# Mutations in a nanobody designed against a DUF433 protein

The target was the DUF433 domain-containing protein from Truepera sp.

Target sequence: MAIALEPIPLPLTADEHGVVRVTGTRVPIDFIVYDYRNGATAEDIVEHYPTLKLSDVHAVLSYYLEHRREVDAYVAEQEGLANAKRHEVERAYQRKDLRERLLARLQNPPPDSSR

Starting nanobody, numbered sequentially along the chain: QVQLVESGGGLVQAGGSLRLSCAASGRTSILKAMGWFRQAQGKEREFVATIFLSGGSTYYTNSVKGRFTISRDDATNTVYLQMNSLKPEDTAIYYCAARRVNLPGLAGNAGLYNYWGQGTQVTVSS

Backbone model:
Amino acid sequence: MAIALEPIPLPLTADEHGVVRVTGTRVPIDFIVYDYRNGATAEDIVEHYPTLKLSDVHAVLSYYLEHRREVDAYVAEQEGLANAKRHEVERAYQRKDLRERLLARLQNPPPDSSR
Amino acid sequence: QVQLVESGGGLVQAGGSLRLSCAASGRTSILKAMGWFRQAQGKEREFVATIFLSGGSTYYTNSVKGRFTISRDDATNTVYLQMNSLKPEDTAIYYCAARRVNLPGLAGNAGLYNYWGQGTQVTVSS
Repeated sequence: MAIALEPIPLPLTADEHGVVRVTGTRVPIDFIVYDYRNGATAEDIVEHYPTLKLSDVHAVLSYYLEHRREVDAYVAEQEGLANAKRHEVERAYQRKDLRERLLARLQNPPPDSSR
Repeated sequence: QVQLVESGGGLVQAGGSLRLSCAASGRTSILKAMGWFRQAQGKEREFVATIFLSGGSTYYTNSVKGRFTISRDDATNTVYLQMNSLKPEDTAIYYCAARRVNLPGLAGNAGLYNYWGQGTQVTVSS
């Protein structure tokens, strides 16, 4: 009787915002790629993100090495979205902070310049 | 916020043809790919075909290559699955699915599809 080899699905799930994570965890594949680019081994990555299974990290890295261009493009896209969000939050904080300072001046004018 | 509606299923004789349609509505500008999965009774859901909307590249599971063709109508956000030379083993519920993630090498990974239709039955009799 021949041994039937069942396909092993890559352990990835996308959320509603298009972030691809290791299935069953909150870890984006971007983080695995970043650690790998910085010289981390699969074991180092599991130590860094303990919810990951070693086998899943190896599966992601194996896919990355076979499909480098598309994964690099995906990571770059996620990087751009994260940067845009950070700038948006920073601008909102800056506007809120300025507004709060202006409101404080109107309510509590400086003693020497209360005109 | 994306809704998918399938149509075109039915009963057909072996060797015959069917054309499935899937219309996407709602926030369709976020979609990167649309495709089809199928589930036969008692079996796991399996990938059939996907088309990537930006470049038009297509991907098929091996058992349908040369028999099934996925295509799209850019103007209506509708994809079609033309199924020719149908066999009894093609009998399944066919689900339209859509995703907002590129990664074409993972076209068949169901976990990357966020939006799913209700399914349409295809039955191929011998």

All structures and binding effects described here were computed, and experiments might show something different.

## 1. G105N + Y115S

In the binder's CDR3, the G105 backbone hydrogen-bonded to target helix residues Y63 and E70, while Y115 grazed target E16. Predicted binding was essentially unchanged, and the starting design remained the reference. N105 lay against target H67 and bonded to E70 through backbone and side chain. These contacts may have offset the loss of the backbone bonds from binder positions 105 and 106 to target Y63.

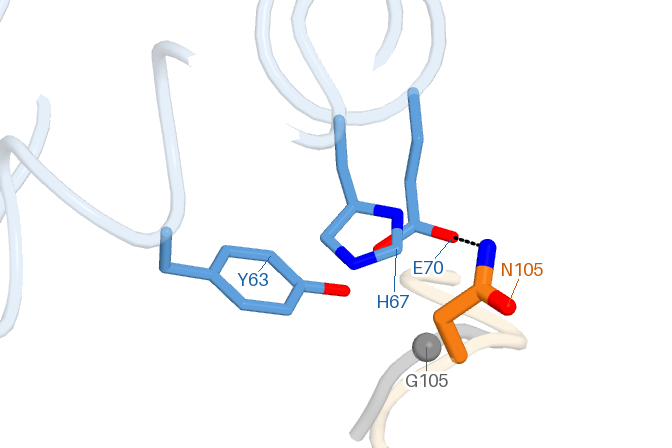
G105N beside target Y63, H67 and E70, with the old side chain in gray, the new one in orange and target residues in blue. The close-ups each come from a single predicted structure, whose polar contacts are dashed; the text goes by what most predictions agree on, which may be fewer bonds.

## 2. R100L + G105R

Binder R100 rested on target E16, H17 and G18 and hydrogen-bonded to the E16 backbone, while G105 bonded to target Y63 and E70. This variant was a poorer predicted binder. L100 and R105 still touched the target, but the hydrogen bonds at both positions disappeared, as did that from binder L106 to target Y63. Either mutation could have been responsible.

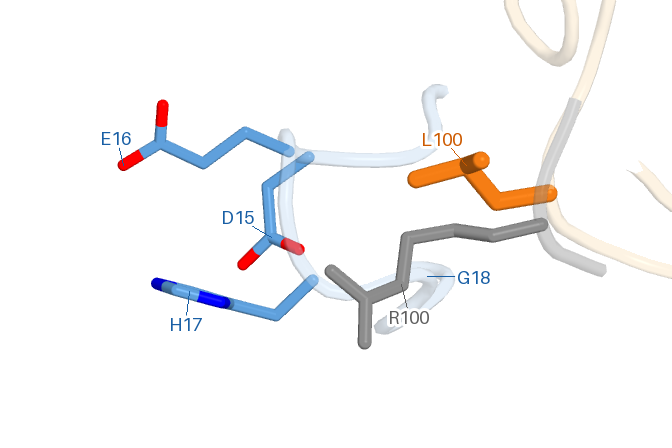
R100L with target D15, E16, H17 and G18.

## 3. G111V

G111, in CDR3, made a backbone-to-backbone hydrogen bond with target strand residue A14. Valine was computed to be highly unfavorable. No reliable binding pose emerged, possibly because such a close approach of the backbones left no room for a branched side chain.

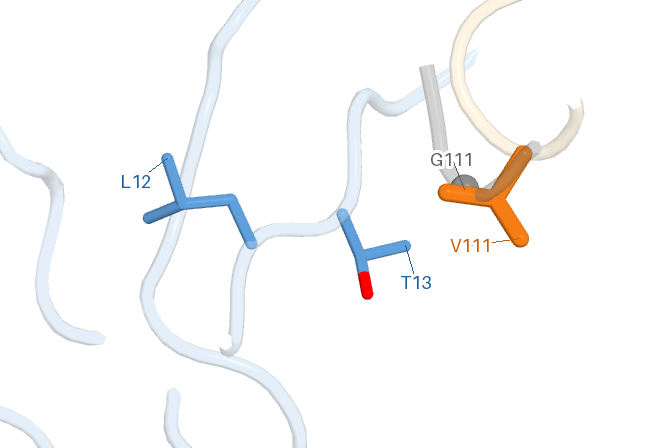
G111V with target L12 and T13.

## 4. P104E

Binder P104 sat against target E70. Glutamate made little difference to predicted binding and was not kept. The E104 backbone hydrogen-bonded to E70, which may have compensated for losing the proline ring's contact.

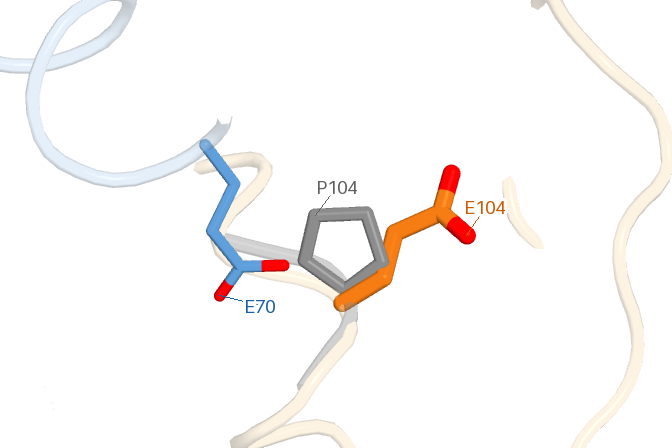
P104E with target E70.

## 5. Y115H

Y115, at the end of CDR3, only brushed target E16. The variant was expected to bind about as well as the reference, which was retained. H115 made no persistent contact and binder L106 lost its bond to target Y63, suggesting that neither interaction was essential.

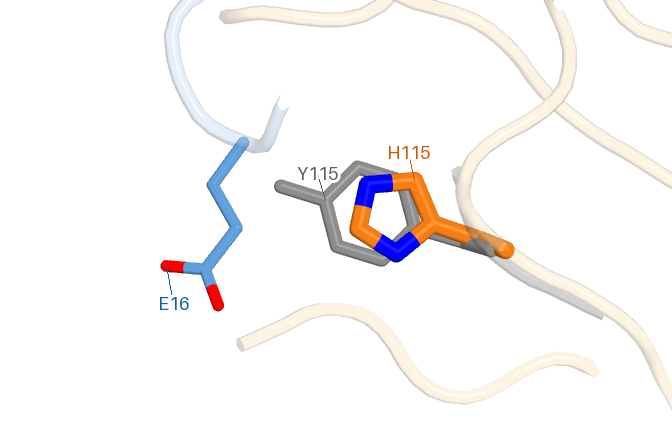
Y115H with target E16.

## 6. G105V

Valine replaced binder G105, whose backbone bonded to target Y63 and E70. The result was a large predicted loss. The complex could not be modelled with confidence, perhaps because a nonpolar branch fitted badly among these hydrogen-bonding groups.

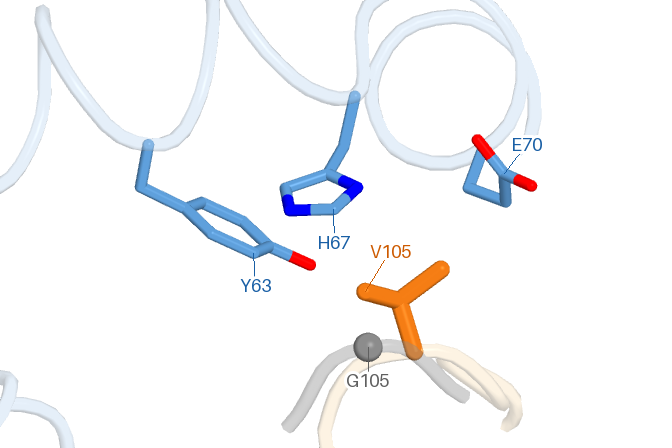
G105V with target Y63, H67 and E70.

## 7. R100V

Binder R100 lay along target E16, H17 and G18, bonding to the E16 backbone. The valine variant was predicted to bind more tightly and became the reference. V100 only skimmed target residues D15 to G18, and binder V101 lost contact with G18. The contacts therefore did not explain the gain.

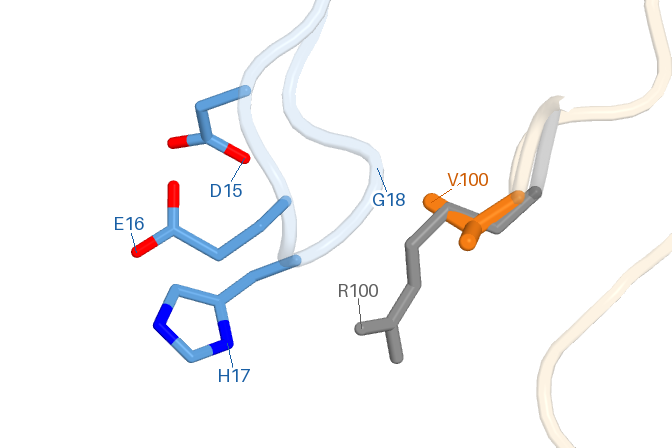
R100V with target D15, E16, H17 and G18.

## 8. G105S + L106Q

The binder's G105 backbone bonded to target Y63 and E70, and L106 leaned on target L10 and Y63. Together the mutations gave a better predicted binder, and both were carried forward. S105 touched target H67 and bonded to E70 through backbone and hydroxyl, though not to Y63. Q106 kept the leucine's partners and also reached target L12. Either the hydroxyl bond or the longer reach might have helped, but their effects were not separated.

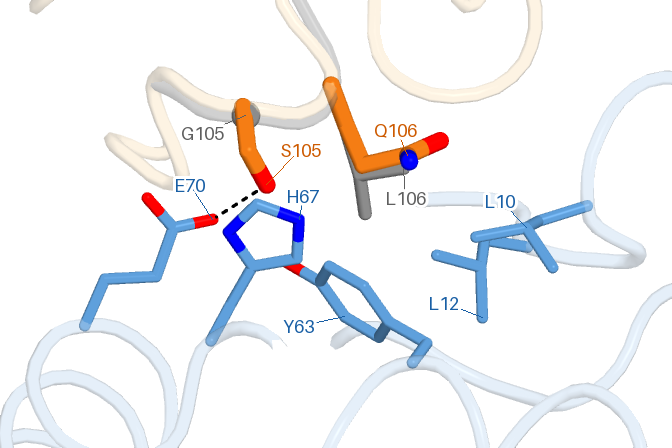
G105S + L106Q with target L10, L12, Y63, H67 and E70.

## 9. V101F + Q106A

Binder V101 nestled against target V20 and Y74, while Q106 contacted target L10, L12 and Y63. This variant was expected to be a much weaker binder. It had no dependable pose. Phenylalanine may have crowded one hydrophobic patch while alanine left another uncovered.

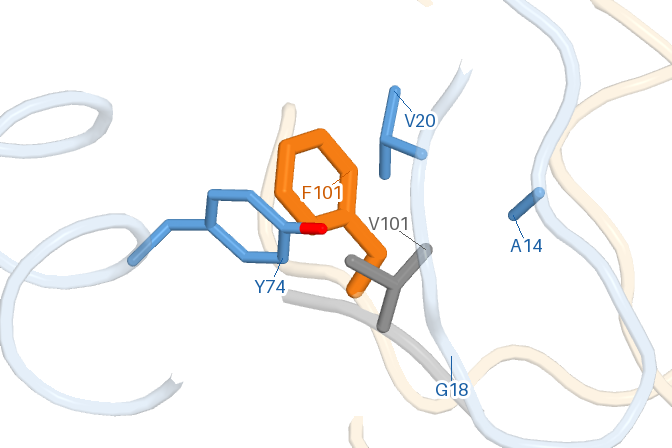
V101F with target A14, G18, V20 and Y74.

## 10. N114V

N114, in CDR3, hydrogen-bonded to the backbone of target A14 and D15. Valine brought a predicted gain and joined the reference. V114 lay against target A14, D15 and E16, while binder L112 lost contact with target T13. A compact nonpolar contact may have been worth more here than hydrogen bonds formed in competition with water.

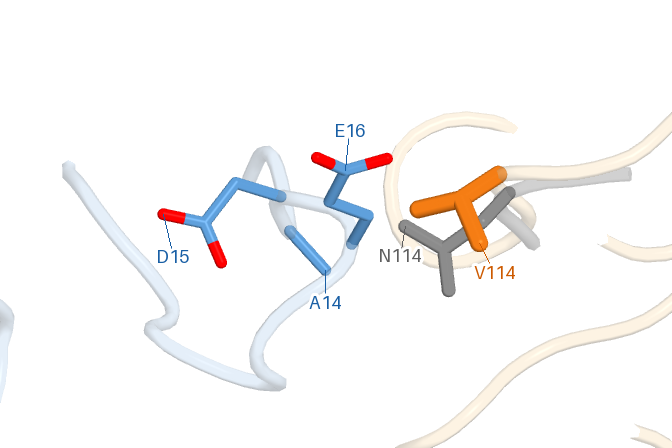
N114V with target A14, D15 and E16.

## 11. Y115F

Binder Y115 still made only glancing contact with target E16. Removing its hydroxyl was computed to be neutral, and the reference stood. F115 settled against E16, a contact that apparently added little.

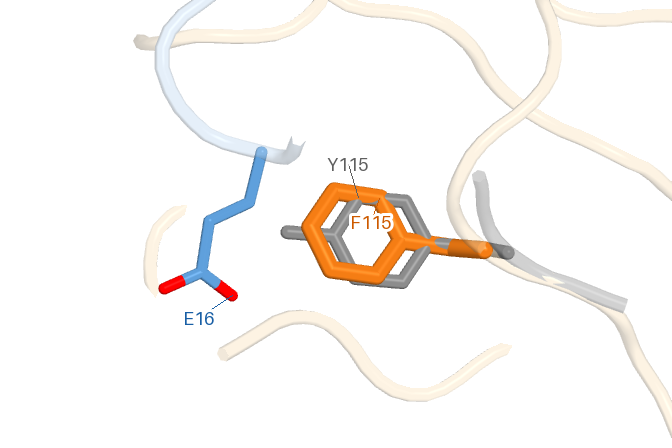
Y115F with target E16.

## 12. V100A + N109S

In the reference, binder V100 now rested on target E16, and N109 hydrogen-bonded to the backbone of target loop residue L10. The variant was predicted to bind more weakly. A100 only grazed the target, S109 made no lasting contact, and binder Q106 lost target L12. Shortening the side chains plausibly cost more than was recovered through new contacts by binder L103 and L112, although neither mutation was tested alone.

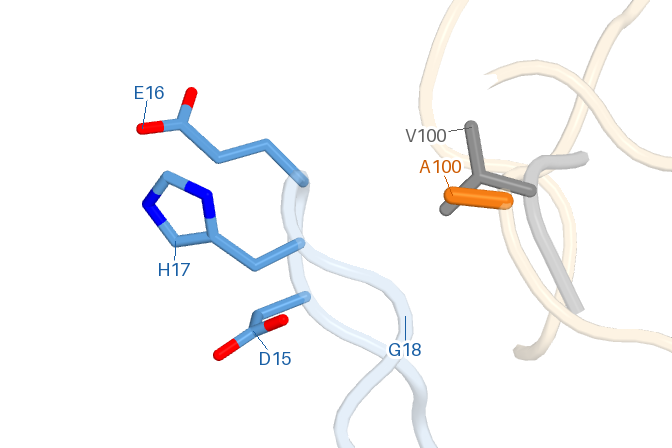
V100A with target D15, E16, H17 and G18.

## 13. L112R

Binder L112 packed against target strand residues L12 and V20. Arginine made a far poorer predicted binder. No credible pose was found, probably because a long, charged side chain was ill suited to this hydrophobic surface.

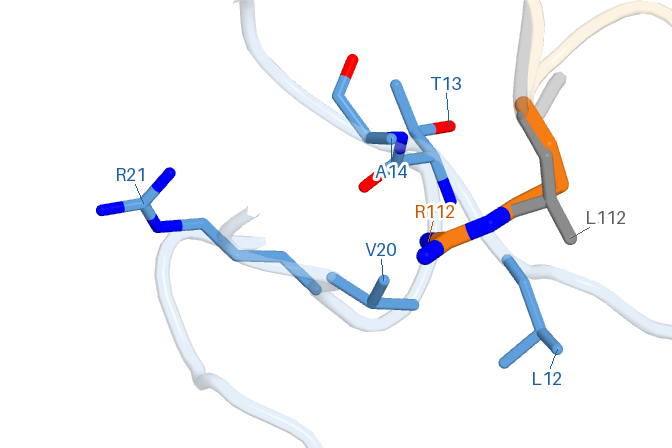
L112R, overlaid on the reference pose, with target L12, T13, A14, V20 and R21.

## 14. S105T

Binder S105 touched target H67 and hydrogen-bonded to E70. Threonine left predicted binding about the same, so serine was kept. T105 preserved these interactions and added packing against E70. Since threonine resembles valine in shape, the contrast with variant 6 suggested that the hydroxyl mattered more than branching, although the two were tested in different backgrounds.

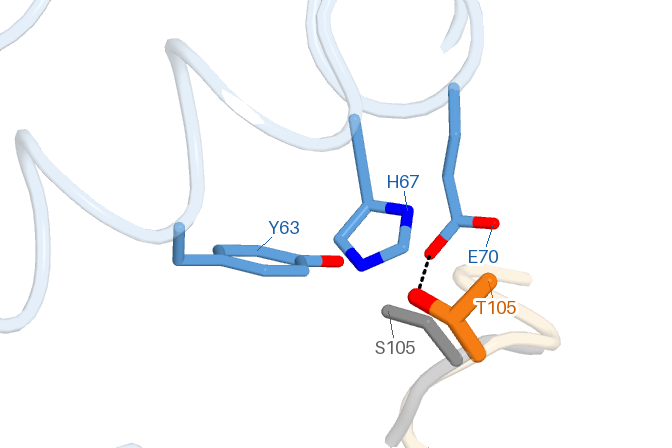
S105T with target Y63, H67 and E70.

## 15. S105L

Leucine replaced binder S105, which sat by target H67 and bonded to E70. The predicted loss was large. L105 contacted only target Y63. The salt bridge from K32 in CDR1 to target E77 vanished, as did contacts from binder L103 to target E70 and from Q106 to target L12. A bulky nonpolar group here may have displaced the binder more widely.

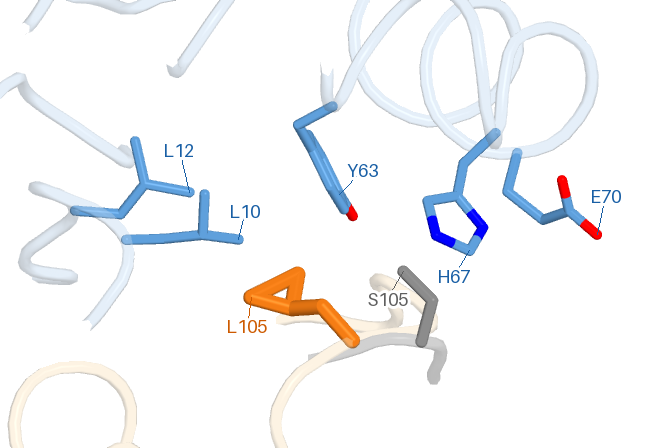
S105L with target L10, L12, Y63, H67 and E70.

## 16. V101F

Binder V101, which touched target V20 and Y74, was this time mutated alone. The variant was predicted to bind much more weakly. F101 kept those partners and added target A14 and G18, and other binder residues also gained contacts, although Q106 lost target L12. The contacts offered no clear explanation, but accommodating the ring may have strained CDR3.

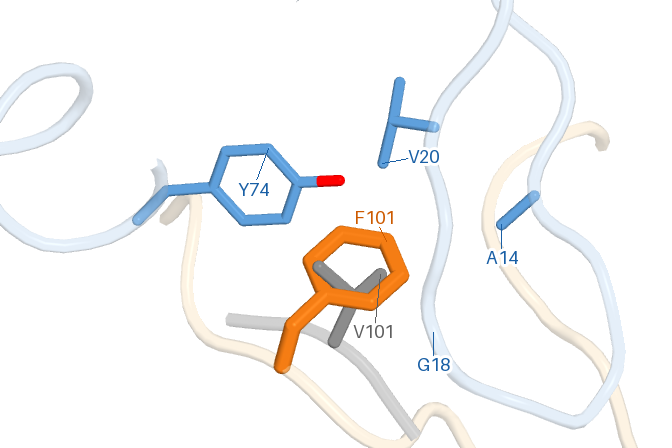
V101F with target A14, G18, V20 and Y74.

## 17. S105R

Binder S105 contacted target H67 and bonded to E70 through backbone and side chain. Arginine was computed to be unfavorable. R105 lay against H67 and E70 and kept the backbone bond, but formed no salt bridge despite its complementary charge. Losing the hydroxyl bond was a likely cause.

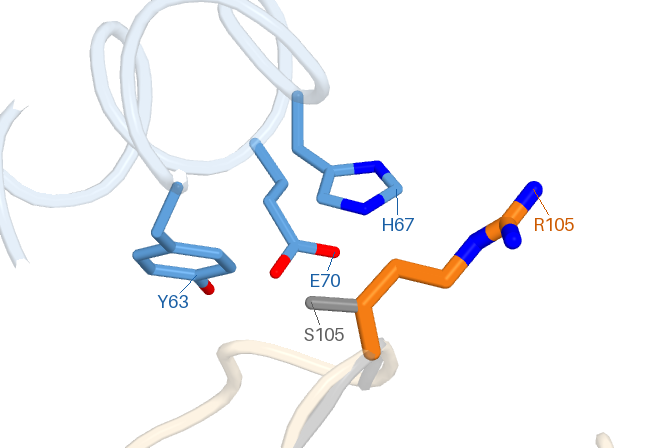
S105R with target Y63, H67 and E70.

## 18. L112Y

Tyrosine replaced binder L112, which rested on target L12 and V20. This variant was expected to be a far weaker binder. Y112 bonded to the target L12 backbone and touched L12 and A14, but left V20. The bonds from binder N109 to target L10 and from G111 to target A14 were lost, suggesting that the ring pushed this stretch of CDR3 off the target backbone.

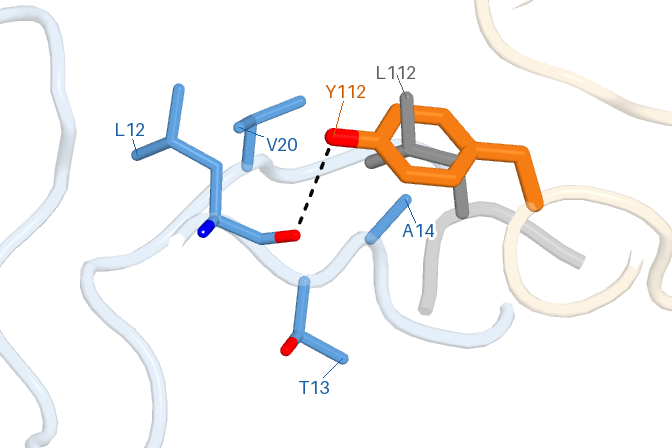
L112Y with target L12, T13, A14 and V20.

## Final design and target preferences

The best design was variant 10, carrying R100V + G105S + L106Q + N114V. It was predicted to bind far more tightly than the starting nanobody, through a confidently modelled interface.

Final sequence: QVQLVESGGGLVQAGGSLRLSCAASGRTSILKAMGWFRQAQGKEREFVATIFLSGGSTYYTNSVKGRFTISRDDATNTVYLQMNSLKPEDTAIYYCAARVVNLPSQAGNAGLYVYWGQGTQVTVSS

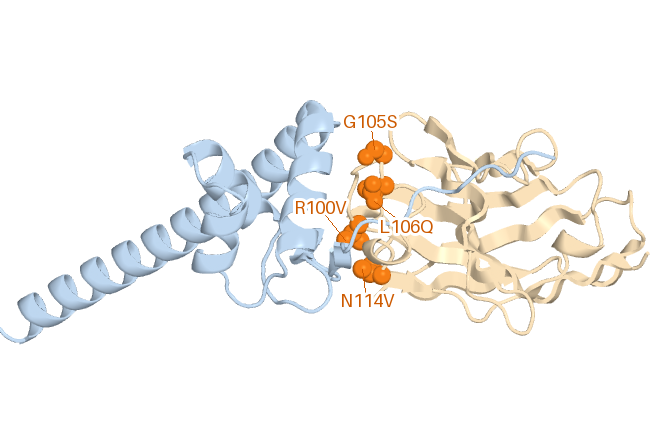
The final complex, with the target in pale blue, the binder in pale orange and the side chains that differ from the start as orange spheres.

CDR3 carried the modelled interface, supported by the salt bridge from binder K32 to target E77. The predictions favored medium-sized aliphatic side chains on the target's hydrophobic surface: V101 against target V20 and Y74, and L112 against target L12 and V20. They also favored glycine at 111, bonded to the target A14 backbone, and valine over the original polar residues at 100 and 114, near target E16.

At binder position 105, the predictions favored a small polar residue, such as serine or threonine, able to hydrogen-bond to target E70. Binder L103, Q106 and N109 made further contacts whose individual worth was not established, while positions 104 and 115 tolerated the substitutions tried. The changes to avoid, by these predictions, were phenylalanine at 101, valine at 111, arginine or tyrosine at 112, and valine, leucine or arginine at 105.